The target was a ureidoglycolate hydrolase from a Deltaproteobacteria bacterium, and its designed partner was a 92-residue minibinder.

Target sequence: MKIEKYPCMNLSQLPSELGQAVIRPSGEPTFKADILSYWDGIGTWQISGETGIGWFELNRRPFLGEEVERHALTPEALLCFEGAAACLVGKAKDPDTLNEGDFRAFHLEAGQGIIFPPGVWHALPFPVTEKAVFWVIFRKGTAQGDLQAVNVRQNRNFEFQIVF

Starting binder sequence: MKVKFILVDKNSLLVFLEDDDYLDFKIKKNKAEATLLVDGEVYELKREIDEDFDINDEDDRQDLYEEAIDAYEKAVDGDDDFDDFEVRRRRR

The two are predicted to dock like this:
Amino acid sequence: MKIEKYPCMNLSQLPSELGQAVIRPSGEPTFKADILSYWDGIGTWQISGETGIGWFELNRRPFLGEEVERHALTPEALLCFEGAAACLVGKAKDPDTLNEGDFRAFHLEAGQGIIFPPGVWHALPFPVTEKAVFWVIFRKGTAQGDLQAVNVRQNRNFEFQIVF
Amino acid sequence: MKVKFILVDKNSLLVFLEDDDYLDFKIKKNKAEATLLVDGEVYELKREIDEDFDINDEDDRQDLYEEAIDAYEKAVDGDDDFDDFEVRRRRR
Repeated sequence: MKIEKYPCMNLSQLPSELGQAVIRPSGEPTFKADILSYWDGIGTWQISGETGIGWFELNRRPFLGEEVERHALTPEALLCFEGAAACLVGKAKDPDTLNEGDFRAFHLEAGQGIIFPPGVWHALPFPVTEKAVFWVIFRKGTAQGDLQAVNVRQNRNFEFQIVF
Repeated sequence: MKVKFILVDKNSLLVFLEDDDYLDFKIKKNKAEATLLVDGEVYELKREIDEDFDINDEDDRQDLYEEAIDAYEKAVDGDDDFDDFEVRRRRR
């Protein structure tokens, strides 16, 4: 059994093929006044059907995992608003050829997020704080009707460890 | 085992070690429970602690994780007598 180690990288390094990093904006606001600064469009995604907001709470657990998942019919915004976590994200040419080289790990803290395109693989986040909490915004009902999960330990003969 | 850095939260202590190993403590009133990862193997450690343990005190934190490391090293060597921490290898 092989344990593949993934260094937790700064979210600003997220490749565009894996998703959009939602981070504190820099540069000139779209609108600026004495009482406000507003940056439009720091993340955009298009959801068909009814958009839902999920509430997702995770407790810290070992930084060792064996399962990844994806949603084929919707992008997914995973927005951290409490704590911090590492997120393993990957993209494969073919679901049946998913392997250890397809993944990278990124740090999310409160005020940050990732928008996954449809079909992008991800593991449940690994909180580095005692607990991390997220808004999840995708098509309503996705968790029940549009979930593909793969156990990579059983099916691809590797486990993953997030390293810091 | 050498400490790389630590993260302290309200009731938890995460101790990252060299070689990508780590100790993750959860602290309660009179108990410390930890998960140790070493070379992909998971160990569970636990002990009683004083109610006056202060997670924000650098010396208290250091005493705790050094005792846990020592207990793990003794358990791996087969010497488990007189340790403050109970050490158990987790099956996978």

The site consisted mostly of loops and strands. It included a hydrophobic loop stretch (P62, F63 and L64) beside R60, a loop from V128 to E130, and residues near both ends of the target chain, among them I3, K5, R153, E159 and Q161 through F164. All structures and binding effects described here came from computation, not experiment. Each design was made from, and compared with, the best one so far, called the reference, and all replacements were in the binder.

The first design made the replacement L14->F in the second strand and ranked far lower than the start. Leucine had rested against target R60 and F63, whereas the phenylalanine version could not be placed reliably on the target. Both side chains are hydrophobic, so the larger, more rigid ring may simply have fitted poorly.

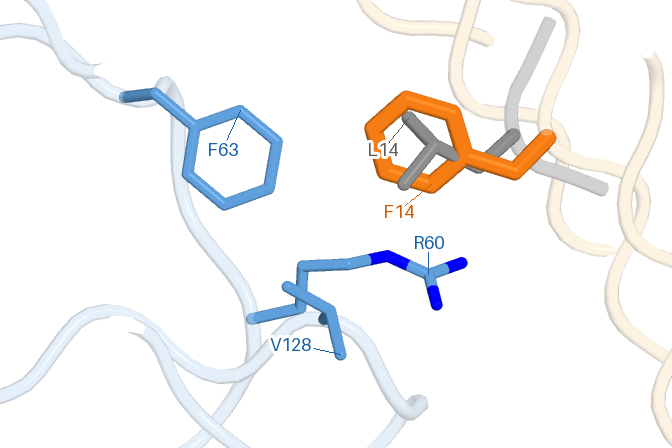
Binder L14->F near target R60, F63 and V128, with the old side chain in gray, the new one in orange and target residues in blue. Only one of the repeated predictions is pictured each time, with dashes for its possible hydrogen bonds; the text counts only contacts that most of the models share.

Combining F5->E, V15->I, G40->D and I69->L was predicted to be strongly deleterious. No dependable model of the complex emerged. Binder F5 had lain against target F164, and G40 had grazed target I3 and L64, while the other two positions made no lasting contact. Putting acids beside hydrophobic groups was a plausible cause, though no replacement was tested alone.

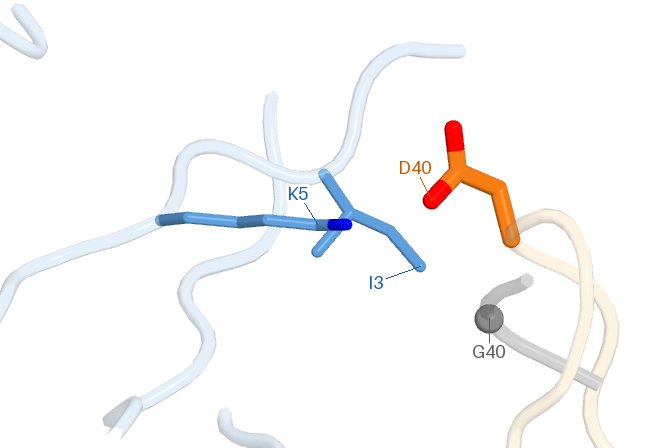
Binder G40->D with target I3 and K5.

With V42->I, in the fifth strand, the design ranked higher. Valine had only brushed target L64, but isoleucine settled against target P62. Its extra carbon probably reached the hydrophobic loop while preserving the branched shape that suits a strand. This design became the reference.

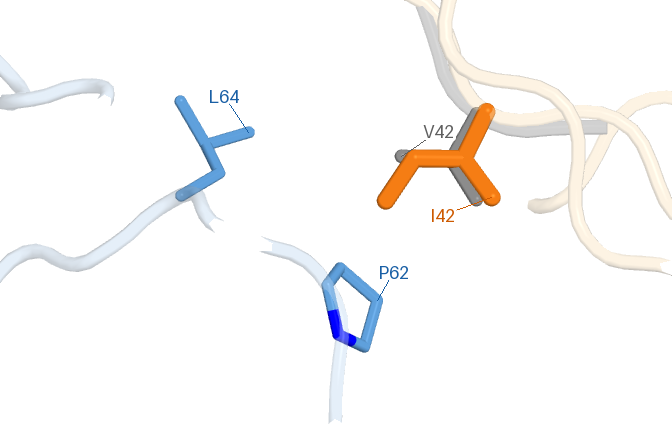
Binder V42->I beside target P62 and L64.

The set D9->N, D19->E, D20->Y and I42->L was predicted to impair binding greatly. Binder D20 had touched target K5 and V163, formed a salt bridge with that lysine and made a backbone hydrogen bond to target Q161. Tyrosine kept none of this. The loss likely outweighed gains elsewhere, including binder L42 reaching both target P62 and L64.

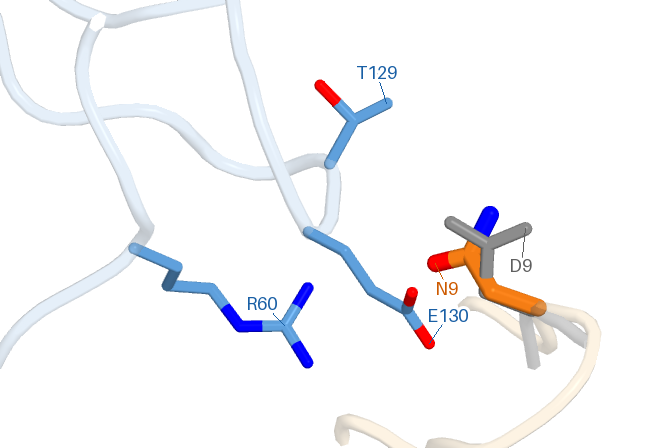
Binder D9->N near target R60, T129 and E130.

A design carrying L14->M, F16->V, F25->S and G40->S ranked far lower. Methionine preserved the leucine's contacts and added target V128, but valine lost those that binder F16 had made with target F63 and F164. The hydrogen bond from binder K4 to target F164 also disappeared. Removing a large ring from an aromatic cluster may have been the main cost.

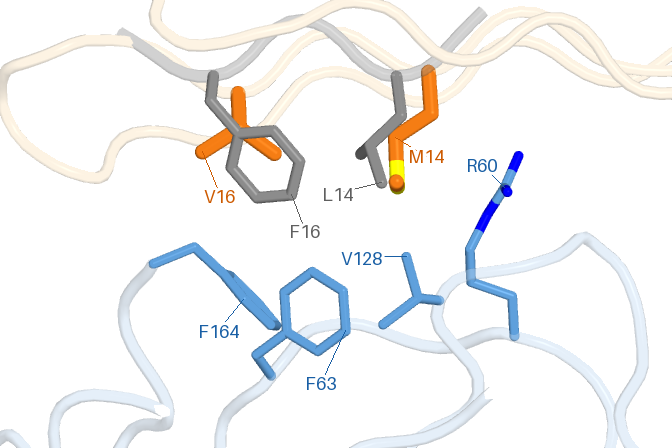
Binder L14->M and F16->V with target R60, F63, V128 and F164.

Together, K4->M, F5->D, N11->Q and D20->E were predicted to be highly deleterious. The binder's placement became uncertain, leaving only the old contacts to interpret. Binder K4 and F5 had both held target F164, and D20 had paired with target K5. An acid in place of F5 removed a hydrophobic surface, and even the longer glutamate at position 20 might have disturbed the salt bridge.

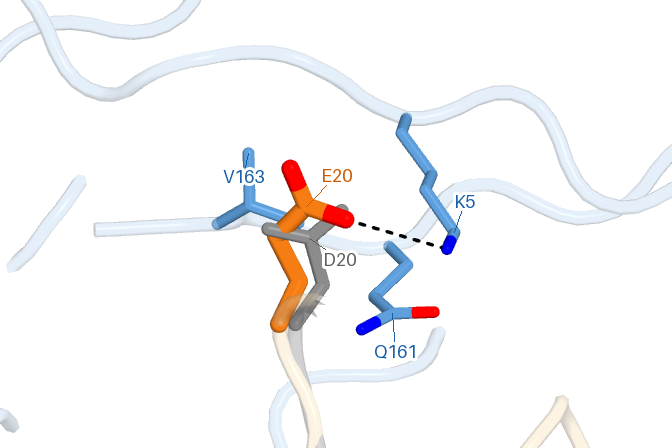
Binder D20->E near target K5, Q161 and V163.

The loop replacements G40->A and R92->V ranked lower. Alanine gained contact with target I3, but valine gave up the arginine's salt bridge to target E159 and its contact with target L64. Binder L37 also left target Q161. These losses apparently mattered more than removing a positive charge from beside target R153.

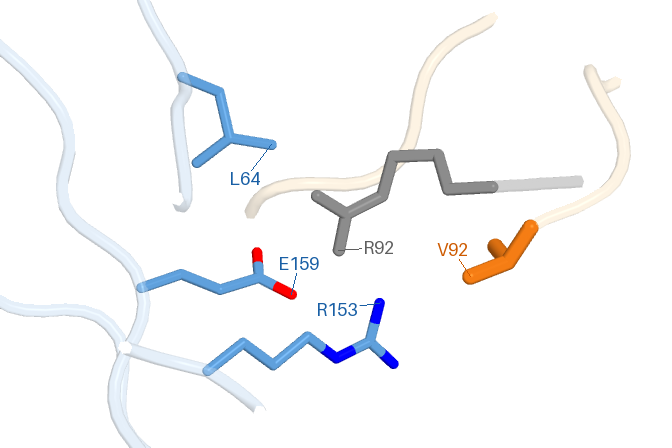
Binder R92->V with target L64, R153 and E159.

On its own, F25->W in the third strand was predicted to impair binding. Either ring only skimmed target R60, and the one other change was that binder R92 no longer sat close to target R153. The contacts did not explain this result.

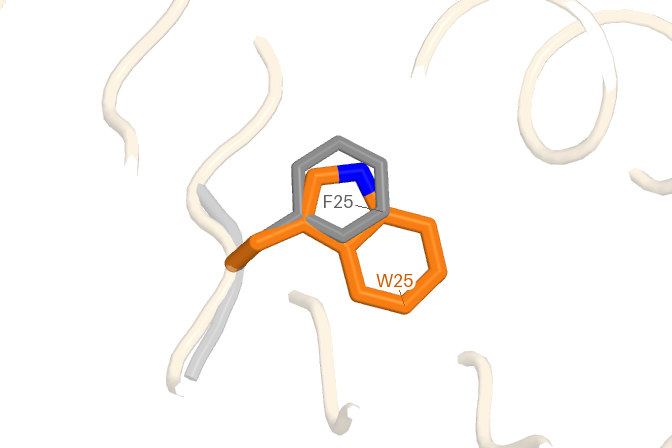
Binder F25->W, with no target residue close enough to be drawn.

Next came L7->Q, L14->G, F16->Y and D24->E, which ranked far below the reference. The prediction found no trustworthy arrangement of the two proteins. Binder L14 and F16 had jointly covered target F63, and D24 had paired with target R60. Glycine removed the leucine side chain and tends to destabilize strands, making it a reasonable suspect among the four.

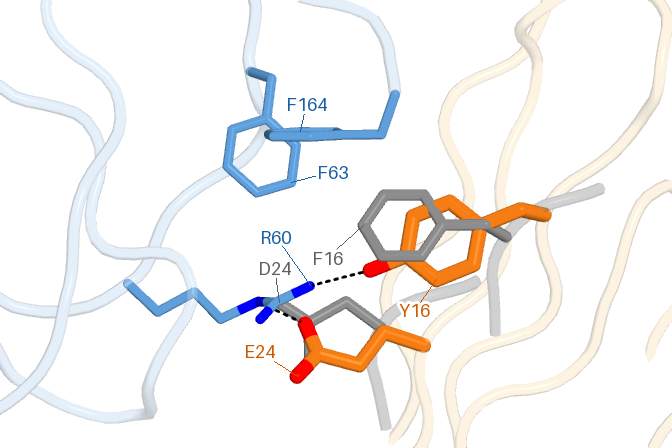
Binder F16->Y and D24->E near target R60, F63 and F164.

The combination K4->Y, D9->P, Y22->S and K26->F was predicted to be deleterious. Binder positions 4 and 22 lost their hydrogen bonds to the backbone of target F164 and F63, respectively, and binder F5 came away from target F164. The new proline and phenylalanine both touched target E130, which seemingly did not compensate.

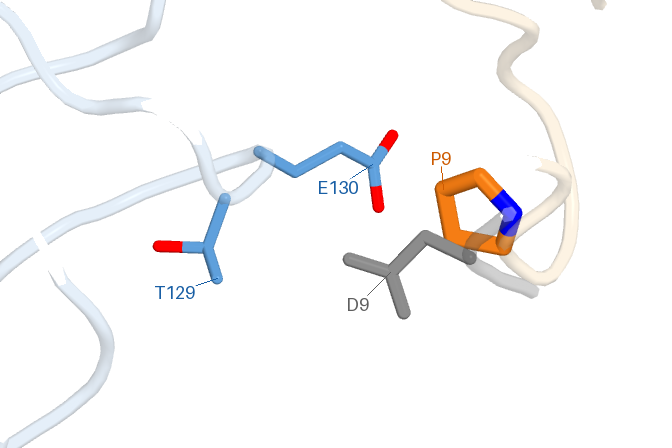
Binder D9->P beside target T129 and E130.

At the binder's tail, R90->Y with R92->Q ranked lower. Position 90 lost only a glancing contact with target P62. Neutral glutamine could not keep the salt bridge to target E159 and scarcely reached target L64, while binder L37 again lost target Q161. Like the earlier valine design, this suggested a use for arginine at position 92, although both designs included another replacement.

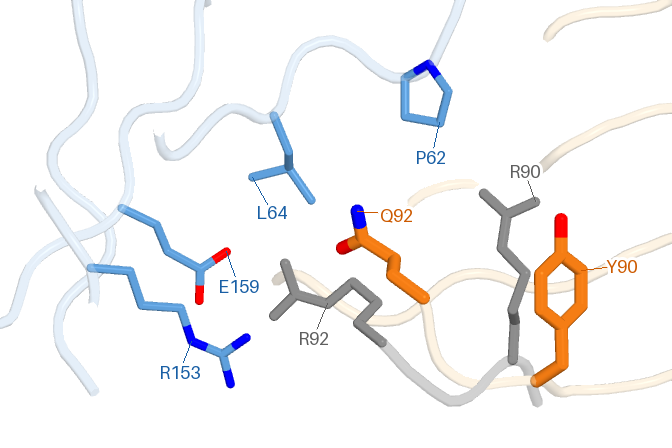
Binder R92->Q and R90->Y with target P62, L64, R153 and E159.

Introducing F16->N, D24->E, F25->I and I42->Q was predicted to impair binding severely. The complex could not be modelled with confidence. Binder F16 had met target F63 and F164, and I42 had met target P62. Polar amides were probably poor substitutes there, because burying them costs hydrogen bonds to water that hydrophobic side chains cannot repay.

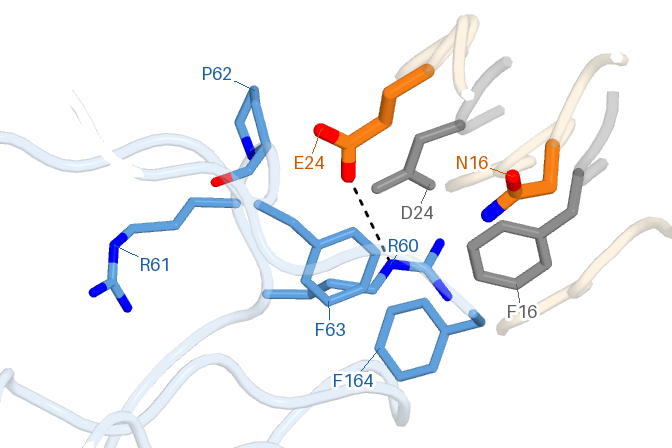
Binder F16->N and D24->E near target R60, P62, F63 and F164.

The single replacement K26->R, in the third strand, was predicted to be neutral. Lysine had hardly reached target R60, and arginine brought its positive charge close to that residue without an evident penalty. The reference stayed as it was.

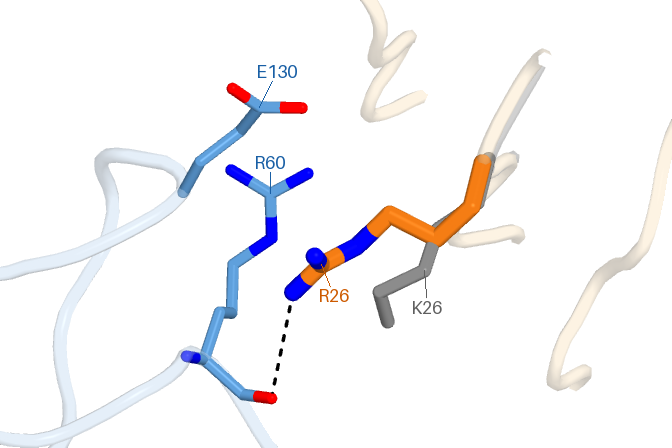
Binder K26->R with target R60 and E130.

Pairing Y22->Q with K26->R gave a design that ranked far higher. Glutamine kept the tyrosine's contact with target F63 and its hydrogen bond to that residue's backbone, and added one to the backbone of target I162. Since K26->R alone had been neutral, the gain most likely came from Q22, whose amide can both donate and accept hydrogen bonds and here linked separate target segments. Both replacements entered the new reference.

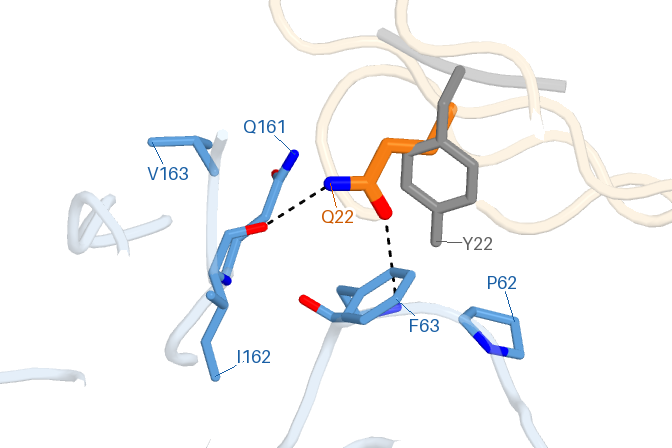
Binder Y22->Q among target P62, F63, Q161, I162 and V163.

With D19->E and R26->M, the design ranked about level with the reference. Binder position 19 stayed at the fringe of target K5. Methionine removed the like-charge pairing with target R60 and leaned on target E130, while binder Q22 lost its hydrogen bond to target F63. These effects may have been small or cancelled out, and neither replacement was kept.

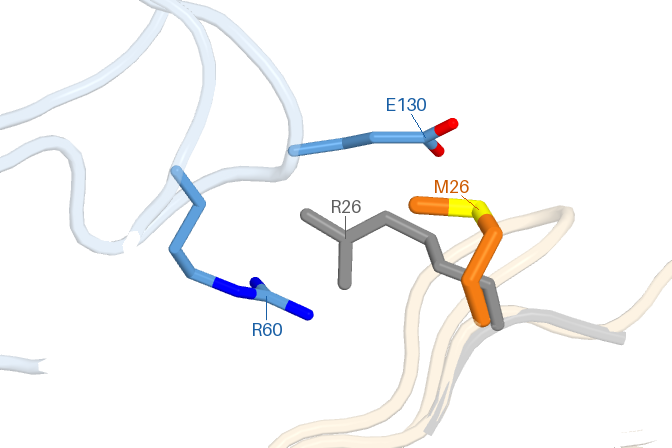
Binder R26->M near target R60 and E130.

The replacements D24->G, A75->F, V76->E and F82->S were predicted to be beneficial. Glycine surrendered a salt bridge with target R60, and the other three, in the helix and a loop, had no stable target contact. Elsewhere, binder D9 gained contact with target T129 and a hydrogen bond to the backbone of target E130, and binder K10 formed a salt bridge with target E82. Binder R26 no longer crowded target R60, though Q22 lost its hydrogen bond to target F63. A shift in the binder's seating might explain the gain, but no single replacement could be credited. All four were carried forward.

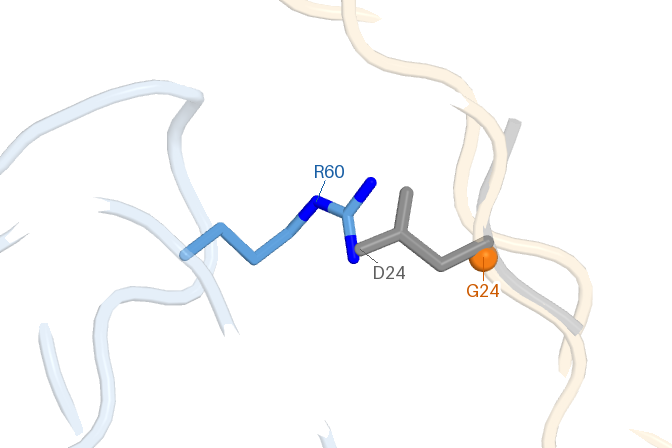
Binder D24->G beside target R60.

Against this reference, D9->E, D19->Q, D20->S and R26->Y ranked lower. Tyrosine made new hydrogen bonds to the backbone of target R60 and E130. Serine, however, lost the salt bridge to target K5 and the contact with target V163, and binder K10 lost its pairing with target E82. The lost charge pairs may have outweighed the added contacts.

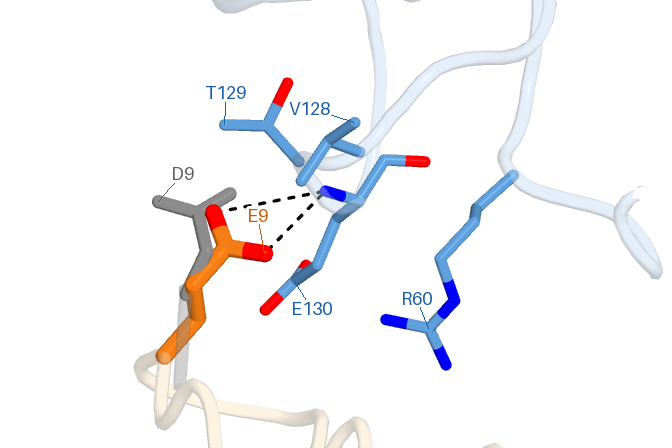
Binder D9->E with target R60, V128, T129 and E130.

A design with K4->E and D39->E was predicted to impair binding. Binder position 39 remained marginal to target I3, whereas position 4 lost its hydrogen bond to the backbone of target F164. Binder F5 and D9 also lost contacts along the first strand. Because F164 ended the target chain, its terminal carboxylate may have favored lysine over glutamate.

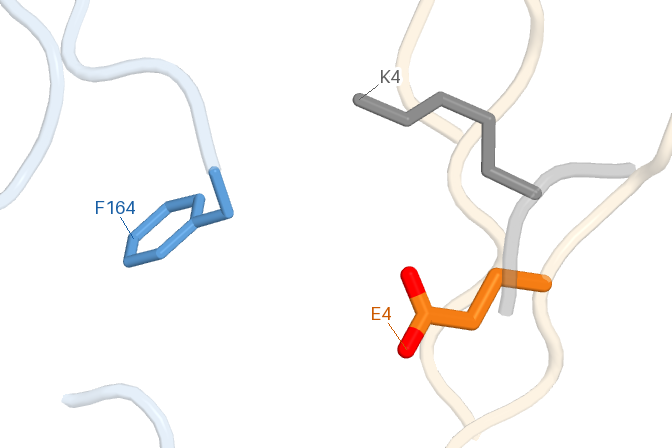
Binder K4->E beside target F164.

The best design overall carried Y22->Q, D24->G, K26->R, V42->I, A75->F, V76->E and F82->S. It ranked far higher than the start, and its interface was predicted with confidence.

Final binder sequence: MKVKFILVDKNSLLVFLEDDDQLGFRIKKNKAEATLLVDGEIYELKREIDEDFDINDEDDRQDLYEEAIDAYEKFEDGDDDSDDFEVRRRRR

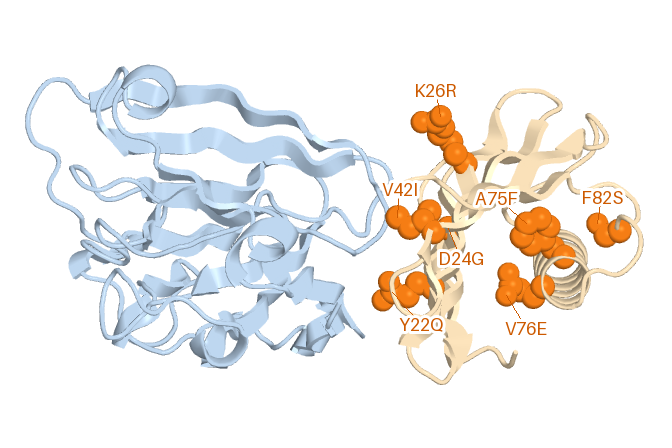
The whole final complex, with the target in pale blue, the binder in pale orange and side chains that differ from the start as orange spheres.

The predictions favored a hydrophobic center of well-fitted side chains: binder F5 and F16 against target F164, binder L14 and F16 against target F63, and isoleucine rather than valine at position 42 against target P62 and L64. Alongside these, they favored glutamine at binder position 22, able to hydrogen-bond with target Q161 and the backbone of I162. The evidence was most direct for positions 14, 22 and 42.

Around that center, the favored designs offered complementary charges, with binder K4 at the target's C-terminus, D20 at target K5, R92 at target E159 and K10 at target E82. The salt bridge to target R60 was dispensable in the best design, and binder position 26 tolerated lysine, arginine or methionine. The predictions argued against phenylalanine at binder position 14 and tryptophan at 25. Less certainly, since these changes came in groups, they disfavored acids at 4 or 5, small or polar residues at 16, and giving up the charge at 20 or 92.